Interviewer: The target is a PH domain-containing protein from Aphanomyces astaci, or possibly one domain of it: MSSDDEDNVGTPANILADEATDSYEVLYEGMVKRKKSCQLRIYADGVLVDIGMEREYTLLDVTDWQIDRKKIKDAALADAGLRVDCRGNEDRVVTLWLVLPSEQERHKWKVYLLAGLHPNSKEGQRVRRMVAQVL

The starting minibinder is: MSWRELLAAFLRLYETIKELRRKGASMKEIRAVFRAFRKRYIDEFKKAMPEPLEGYNEEEKEELMDEEELDKKYEKKIKIMERIFEGVEEEQ

Backbone model:
Amino acid sequence: MSSDDEDNVGTPANILADEATDSYEVLYEGMVKRKKSCQLRIYADGVLVDIGMEREYTLLDVTDWQIDRKKIKDAALADAGLRVDCRGNEDRVVTLWLVLPSEQERHKWKVYLLAGLHPNSKEGQRVRRMVAQVL
Amino acid sequence: MSWRELLAAFLRLYETIKELRRKGASMKEIRAVFRAFRKRYIDEFKKAMPEPLEGYNEEEKEELMDEEELDKKYEKKIKIMERIFEGVEEEQ
């Protein structure tokens, strides 16, 4: 009996709604380059995890970053950068400087990172309110 | 649609607006792109917002505005999108 004998029409999502929400639902996962390649995973509650180093971050903000090719000498011409502001361990603010292989990958990562901002978090609510002002 | 899908569409709107501005498109053309996006997505965004979304009579209000008022309104919308996607802080 696997799985998803989920409720039908008119019922909440396939997961039992009264269970505690598992903040570990994965929104996106992929490889990015910082100082070296690393595997990042974005959870639905806004937690960003560097899987290889077992570090967790809470996403605060995501912005485009113009790669400083004088400092990052092995960046390809097509590479695109993202600045990710996070809260790491002990509530310290950490900035992750991501190097992505194309503008298309930067766009995908930016969308997934912004989607990872938790809707109940301060930044998640701020982004939603800002979007509402544009509509 | 999920919030992720809606935000991706919203990012595509911003990319389109940036390209139009780079090419020198008029604000009238830019406003038309905003209106098309709103018409297509507004109902889905209403479902995704934590508060009721105001402005469902936006087109009626805009018919009462002159070109200067419309330009100012839409320049403000573009600035908000820049803050979301470019991270520009309000220092100036």

Designer: All structures and outcomes here are computed predictions, not laboratory measurements.

Interviewer: What does P52L+L53F do to the binder?

Designer: Predicted binding is stronger. In the loop after helix 2, P52 has no lasting contact, whereas L52 lies against target R128, R129 and A132. F53 keeps the leucine's partners, target A132 and L135. The pose shifts, and binder Y56 now touches L135 and hydrogen-bonds to its backbone, though some packing on target V131 is lost. Extra hydrophobic cover probably helps, and this variant becomes the baseline.

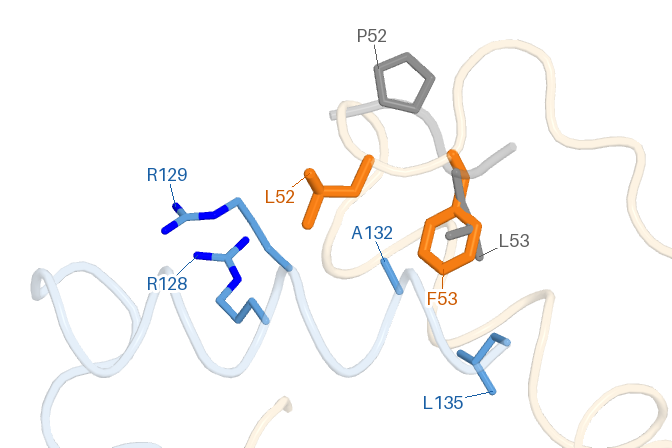
P52L+L53F beside target R128, R129, A132 and L135, with old side chains gray, new ones orange and target residues blue. Each close-up shows one of several predicted models, with close polar atoms joined by dashes; some don't hold up in repeat predictions, and the text doesn't count them.

Interviewer: What about R38V+Y41L+E86K?

Designer: Computed binding drops sharply, and no reliable pose emerges. Binder R38, in helix 2, hydrogen-bonds to the backbone of target L135, which valine's side chain cannot do. Its neighbor Y41 and helix 4's E86 only graze the target. The lost bond is a suspect, though the swaps are not separated.

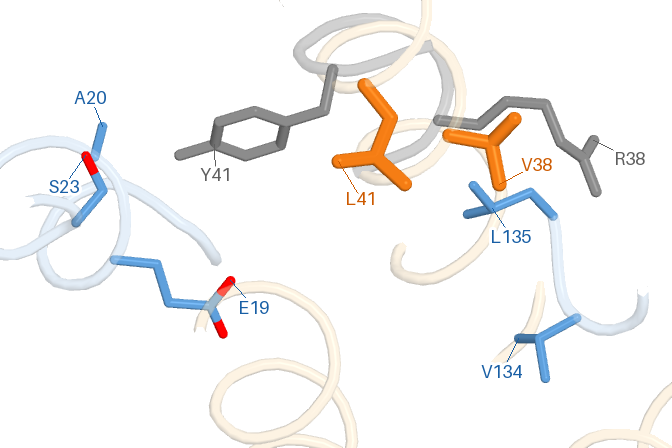
R38V+Y41L with target E19, A20, S23, V134 and L135.

Interviewer: And L7P+L13F, both in helix 1?

Designer: Predicted affinity falls steeply, leaving the pose uncertain. Binder L7 rests on target Y112 and A115, while L13 has no regular partner. Proline lacks the backbone NH a helix needs, so it may distort this contact surface.

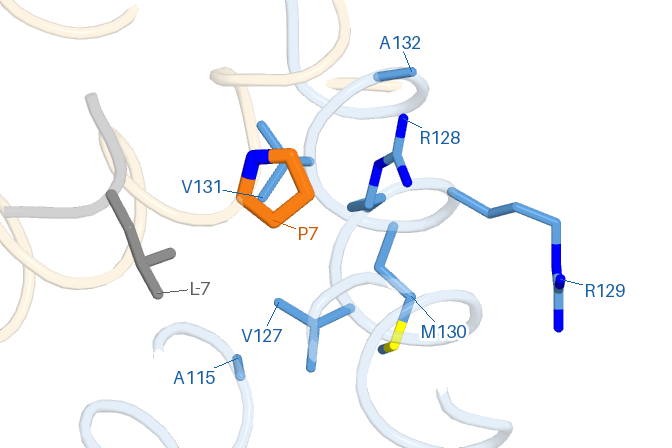
L7P near target A115 and V127 through A132.

Interviewer: How does L13Y+F45G+I84E fare?

Designer: Predicted binding is far weaker, with no convincing placement. In the baseline, helix 2's F45 covers target V131 and L135, and helix 4's I84 meets target M130, its backbone bonding to H107. Glycine removes a ring and glutamate brings charge to a greasy patch, either of which could hurt. L13 has no contact to lose.

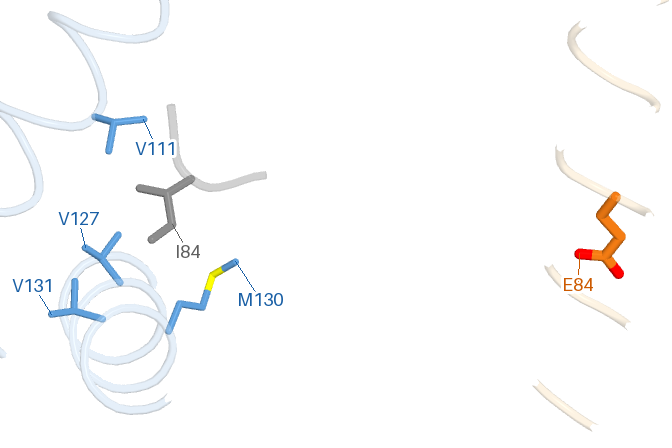
I84E among target V111, V127, M130 and V131.

Interviewer: What happens with L7K+T16Q+F45I?

Designer: Computed binding goes down, and the binder sits differently. K7 leaves target Y112 and A115 for V127 and a salt bridge with E123. I45 keeps target L135 but loses V131, while Q16, in helix 1, contributes no stable contact. The new charge pair apparently cannot repay the lost packing.

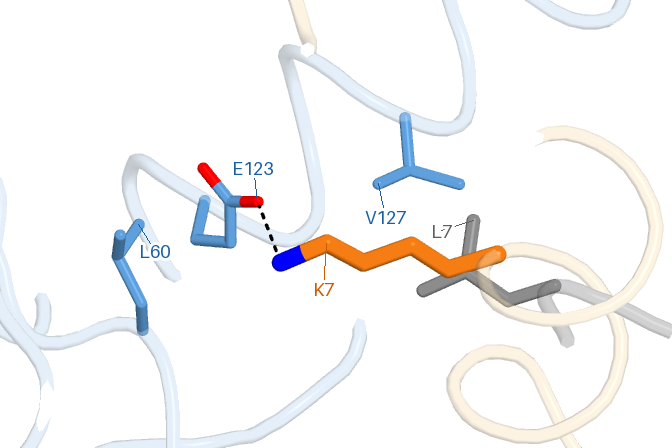
L7K with target L60, E123 and V127.

Interviewer: And F10N+I84A?

Designer: Predicted affinity falls a long way, and no pose is trustworthy. Binder F10, in helix 1, lies against target V131 and V134, and I84 against M130. Polar asparagine and small alanine would both cover this nonpolar surface poorly.

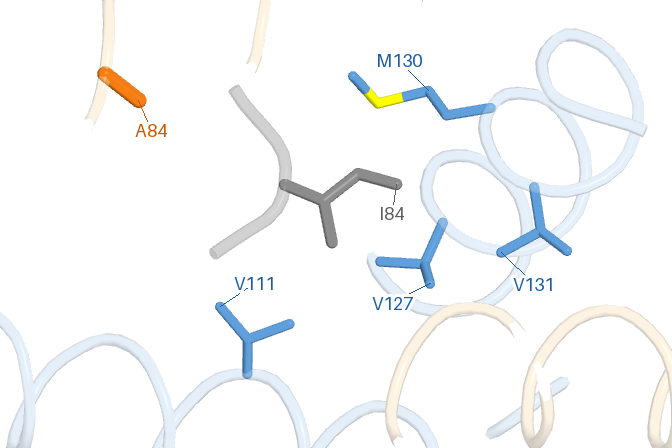
I84A beside target V111, V127, M130 and V131.

Interviewer: What does Y56M+K77I give?

Designer: Much weaker predicted binding, without a dependable pose. Y56 in the loop and K77 in helix 4 together hydrogen-bond to the backbone of the target's last residues, Q133 to L135. Methionine and isoleucine can pack, but lack the polar tips that probably hold this end.

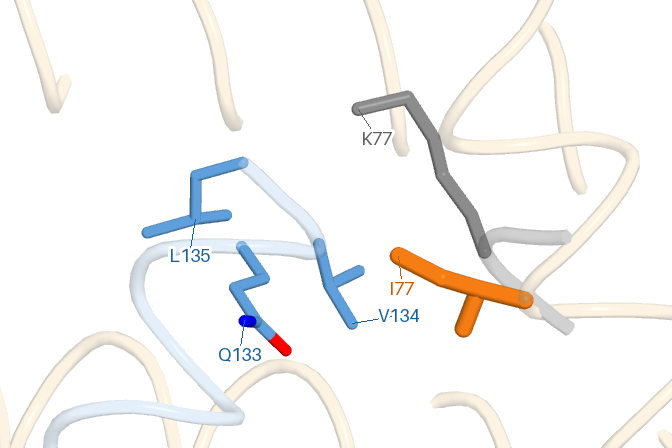
K77I next to target Q133, V134 and L135.

Interviewer: How about L7Y+L11A?

Designer: Computed binding goes far down, and the placement becomes unclear. On helix 1, tyrosine may crowd the spot L7 fills by target Y112 and A115, while alanine shortens L11, which touches target K108. Either could be responsible.

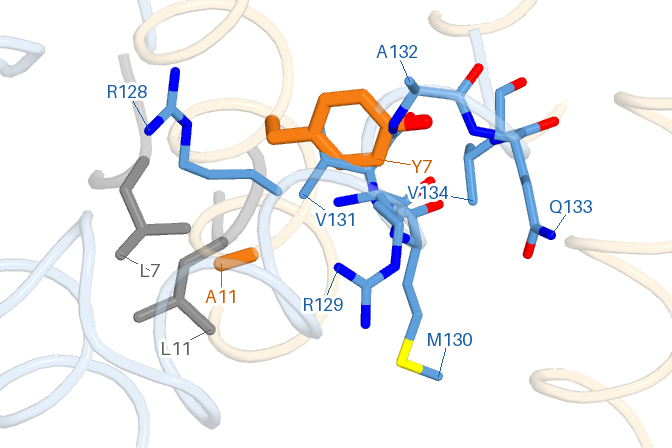
L7Y+L11A with target R128 through V134.

Interviewer: And R40Y+Y56F?

Designer: Predicted affinity plunges, again with no reliable pose. R40, in helix 2, only brushes target A20. F56 keeps the ring but lacks the hydroxyl that presumably bonds to target L135. Both replacements of Y56 remove that group, though neither comes alone.

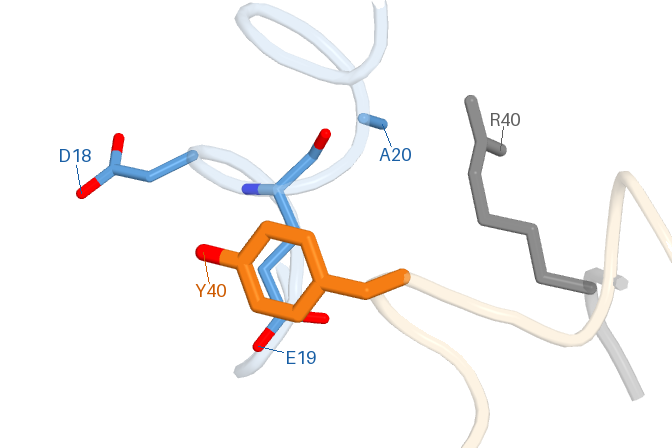
R40Y near target D18, E19 and A20.

Interviewer: What comes of A8L+E86D?

Designer: Predicted affinity rises. Helix 1's A8 touches target Y112, whereas the larger L8 reaches V111. E86 only skims target Q104 and H107, but the shorter D86 forms a salt bridge with R106 and a hydrogen bond to H107, despite the like charge of nearby E103. The pose shifts, bringing binder W3 and R4 onto target A115 and L7 onto L114, while binder E51 loses its salt bridge to target R128. Either swap may drive the gain, and both enter the baseline.

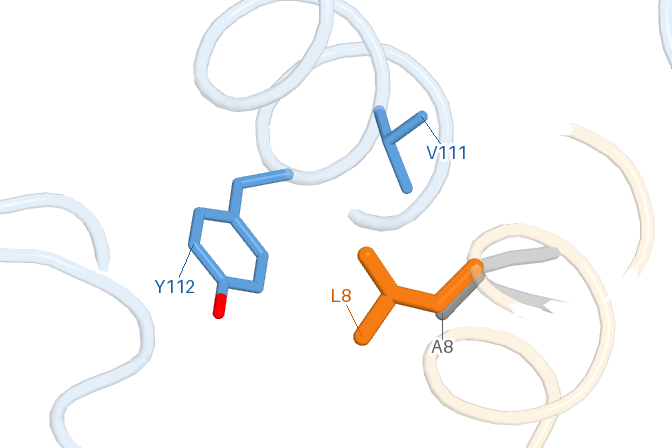
A8L beside target V111 and Y112.

Interviewer: What about F85M+E89D?

Designer: Predicted binding is much weaker. M85, in helix 4, keeps the phenylalanine's contact with target V111 and adds L114, but loses a backbone bond to R106. Loop position 89 stays unengaged. The pose moves and helix 1 loses several contacts, so the rigid ring may help set the binder's angle.

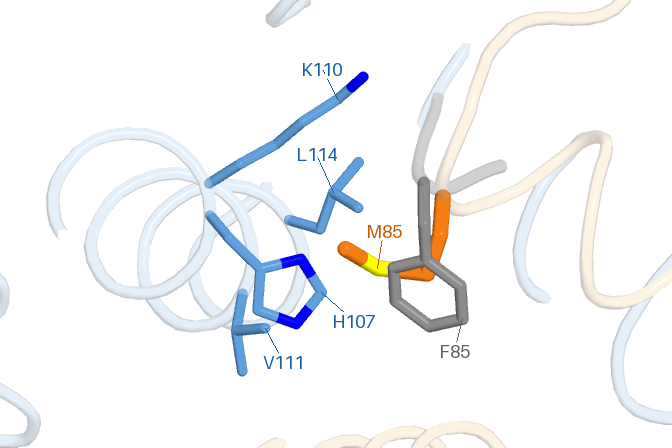
F85M with target H107, K110, V111 and L114.

Interviewer: And R12E+A48V+R83M?

Designer: Computed binding goes up, making this the baseline. Positions 12 and 48, in helices 1 and 2, have no lasting target contact before or after. Helix 4's M83 meets target M130 as arginine does, perhaps as a better nonpolar match. Binder E15 gains a hydrogen bond to target H107, and I84 reaches V131, but no single swap can be credited.

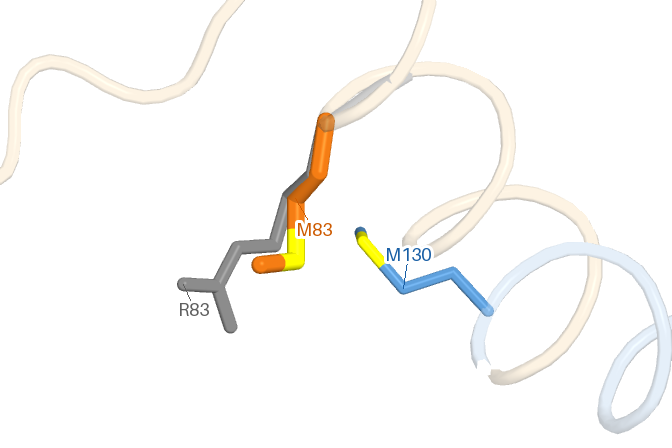
R83M against target M130.

Interviewer: How does E15R+I84Y+E89R do?

Designer: Predicted affinity falls. R15, in helix 1, gives up the bond to target H107, while R89 newly touches target E103. Y84 spreads over target K110, L114, E123, R126, V127 and M130, hydrogen-bonding to E123, but leaves V131. Binder W3, M83 and F85 also lose packing, so a broader footprint may come at its neighbors' expense.

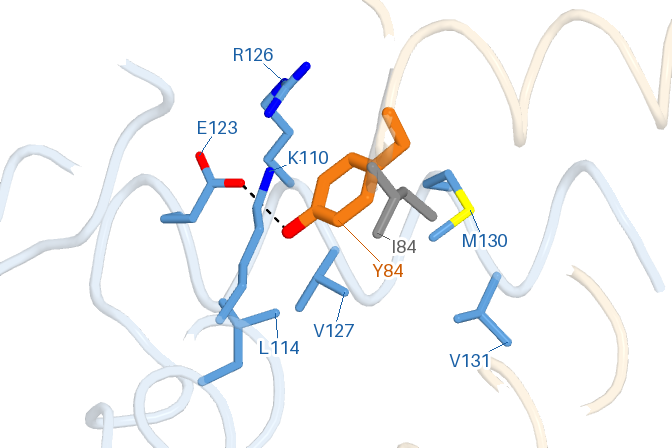
I84Y among target K110, L114, E123, R126, V127, M130 and V131.

Interviewer: What does M1L+E58A change?

Designer: Computed binding is about level, so the baseline stays. The binder's first residue has no settled contact, and position 58, in helix 3, only grazes target L135 either way.

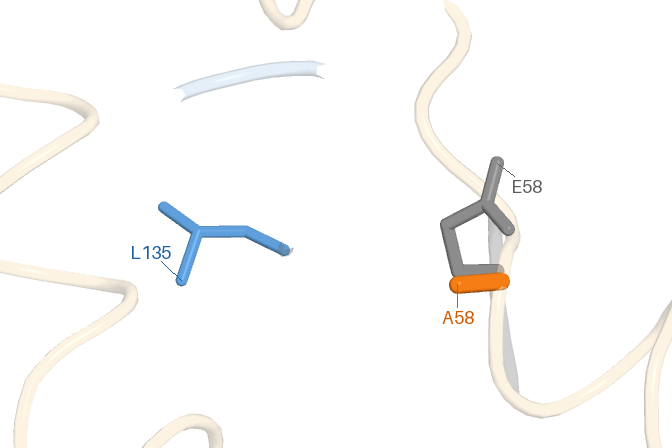
E58A near target L135.

Interviewer: And L7I+M83E?

Designer: Predicted binding weakens greatly. I7 keeps target A115 but loses L114. E83 still touches target M130 and adds a salt bridge to R126, yet binder L8, L11 and K77 each lose a contact. Isoleucine branches closer to the backbone and may seat helix 1 less well, though the glutamate could also contribute.

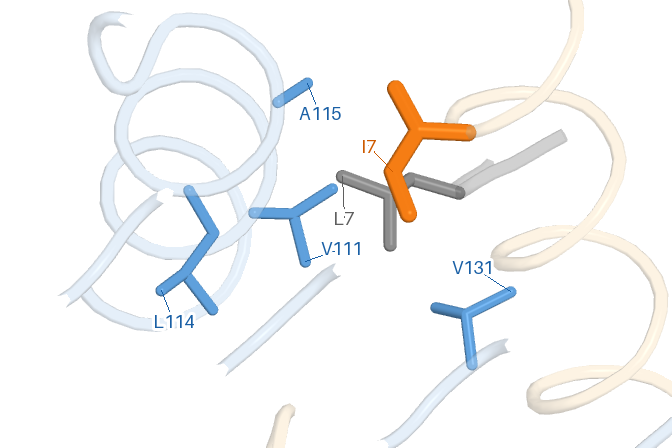
L7I with target V111, L114, A115 and V131.

Interviewer: What about F45Y+D86P?

Designer: Computed binding goes down heavily. Y45 retains target V131 and L135, but P86 forfeits the bonds to target R106 and H107. The backbone bonds from binder I84 to target K110 and binder G87 to target D64 vanish too, as does K77's bond to Q133. Proline disturbing the end of helix 4 seems the likelier cause.

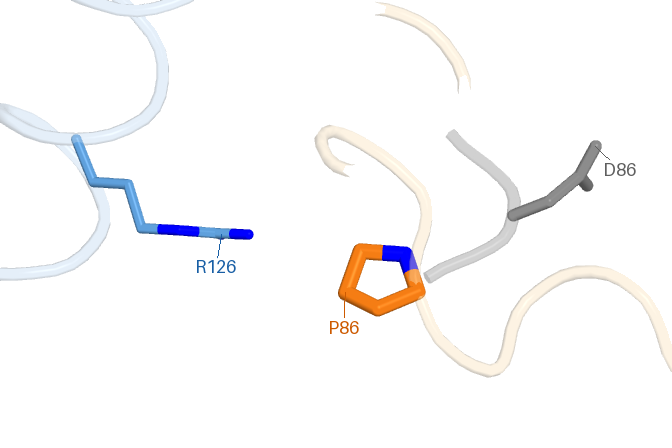
D86P with target R126.

Interviewer: And K39R+E63A+D71N?

Designer: Predicted affinity falls sharply, with no credible pose. These positions, in helices 2, 3 and 4, have no regular target partners, so the contacts do not explain it.

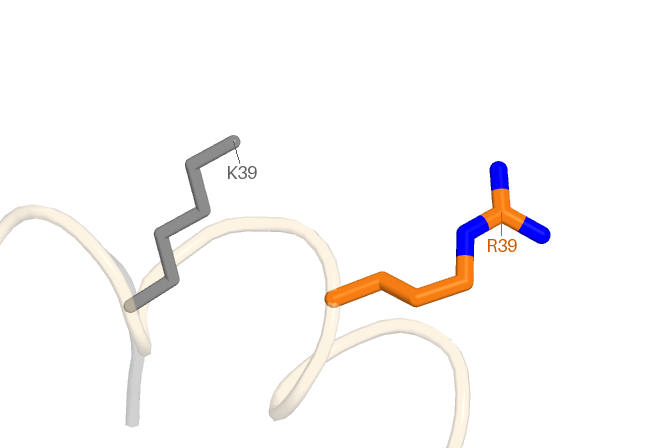
K39R, with no target residue close enough to draw.

Interviewer: Which design comes out best?

Designer: The one carrying A8L+R12E+A48V+P52L+L53F+R83M+E86D, with a confidently modelled interface and far stronger predicted binding than the start.

Its sequence is: MSWRELLLAFLELYETIKELRRKGASMKEIRAVFRAFRKRYIDEFKKVMPELFEGYNEEEKEELMDEEELDKKYEKKIKIMEMIFDGVEEEQ

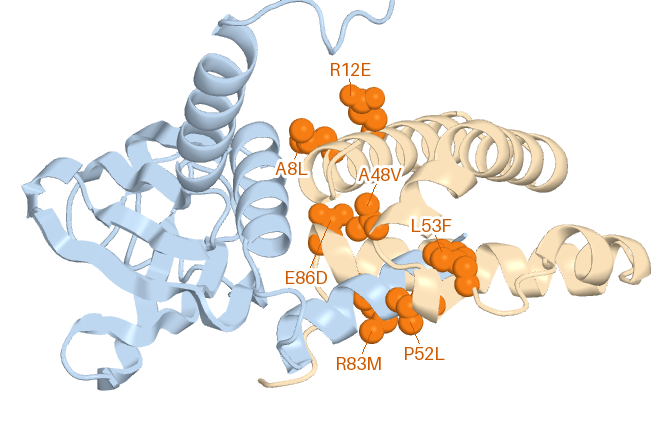
The final complex, with the target pale blue, the binder pale orange and side chains that differ from the start as orange spheres.

Interviewer: What does this target want from a binder?

Designer: The predictions favor hydrophobic cover on two helical stretches. Target V111 to A115 takes leucines at binder positions 7, 8 and 11, with F85 alongside. Target R128 to L135 takes aromatic W3, F10, F45 and F53, plus flexible or branched nonpolar chains at M49, L52, I80, M83 and I84.

They also favor polar anchors at the edges: binder R38, Y56 and K77 bonding to the target's terminal backbone, and acidic E15 and D86 facing target H107, with D86 also pairing with R106.

They disfavor helix prolines, shrinking the core side chains, stripping those polar tips, and trading packing for a salt bridge. Even mild changes at 7 or 85 look risky. Since the swaps all come in groups, each position's preference remains an inference.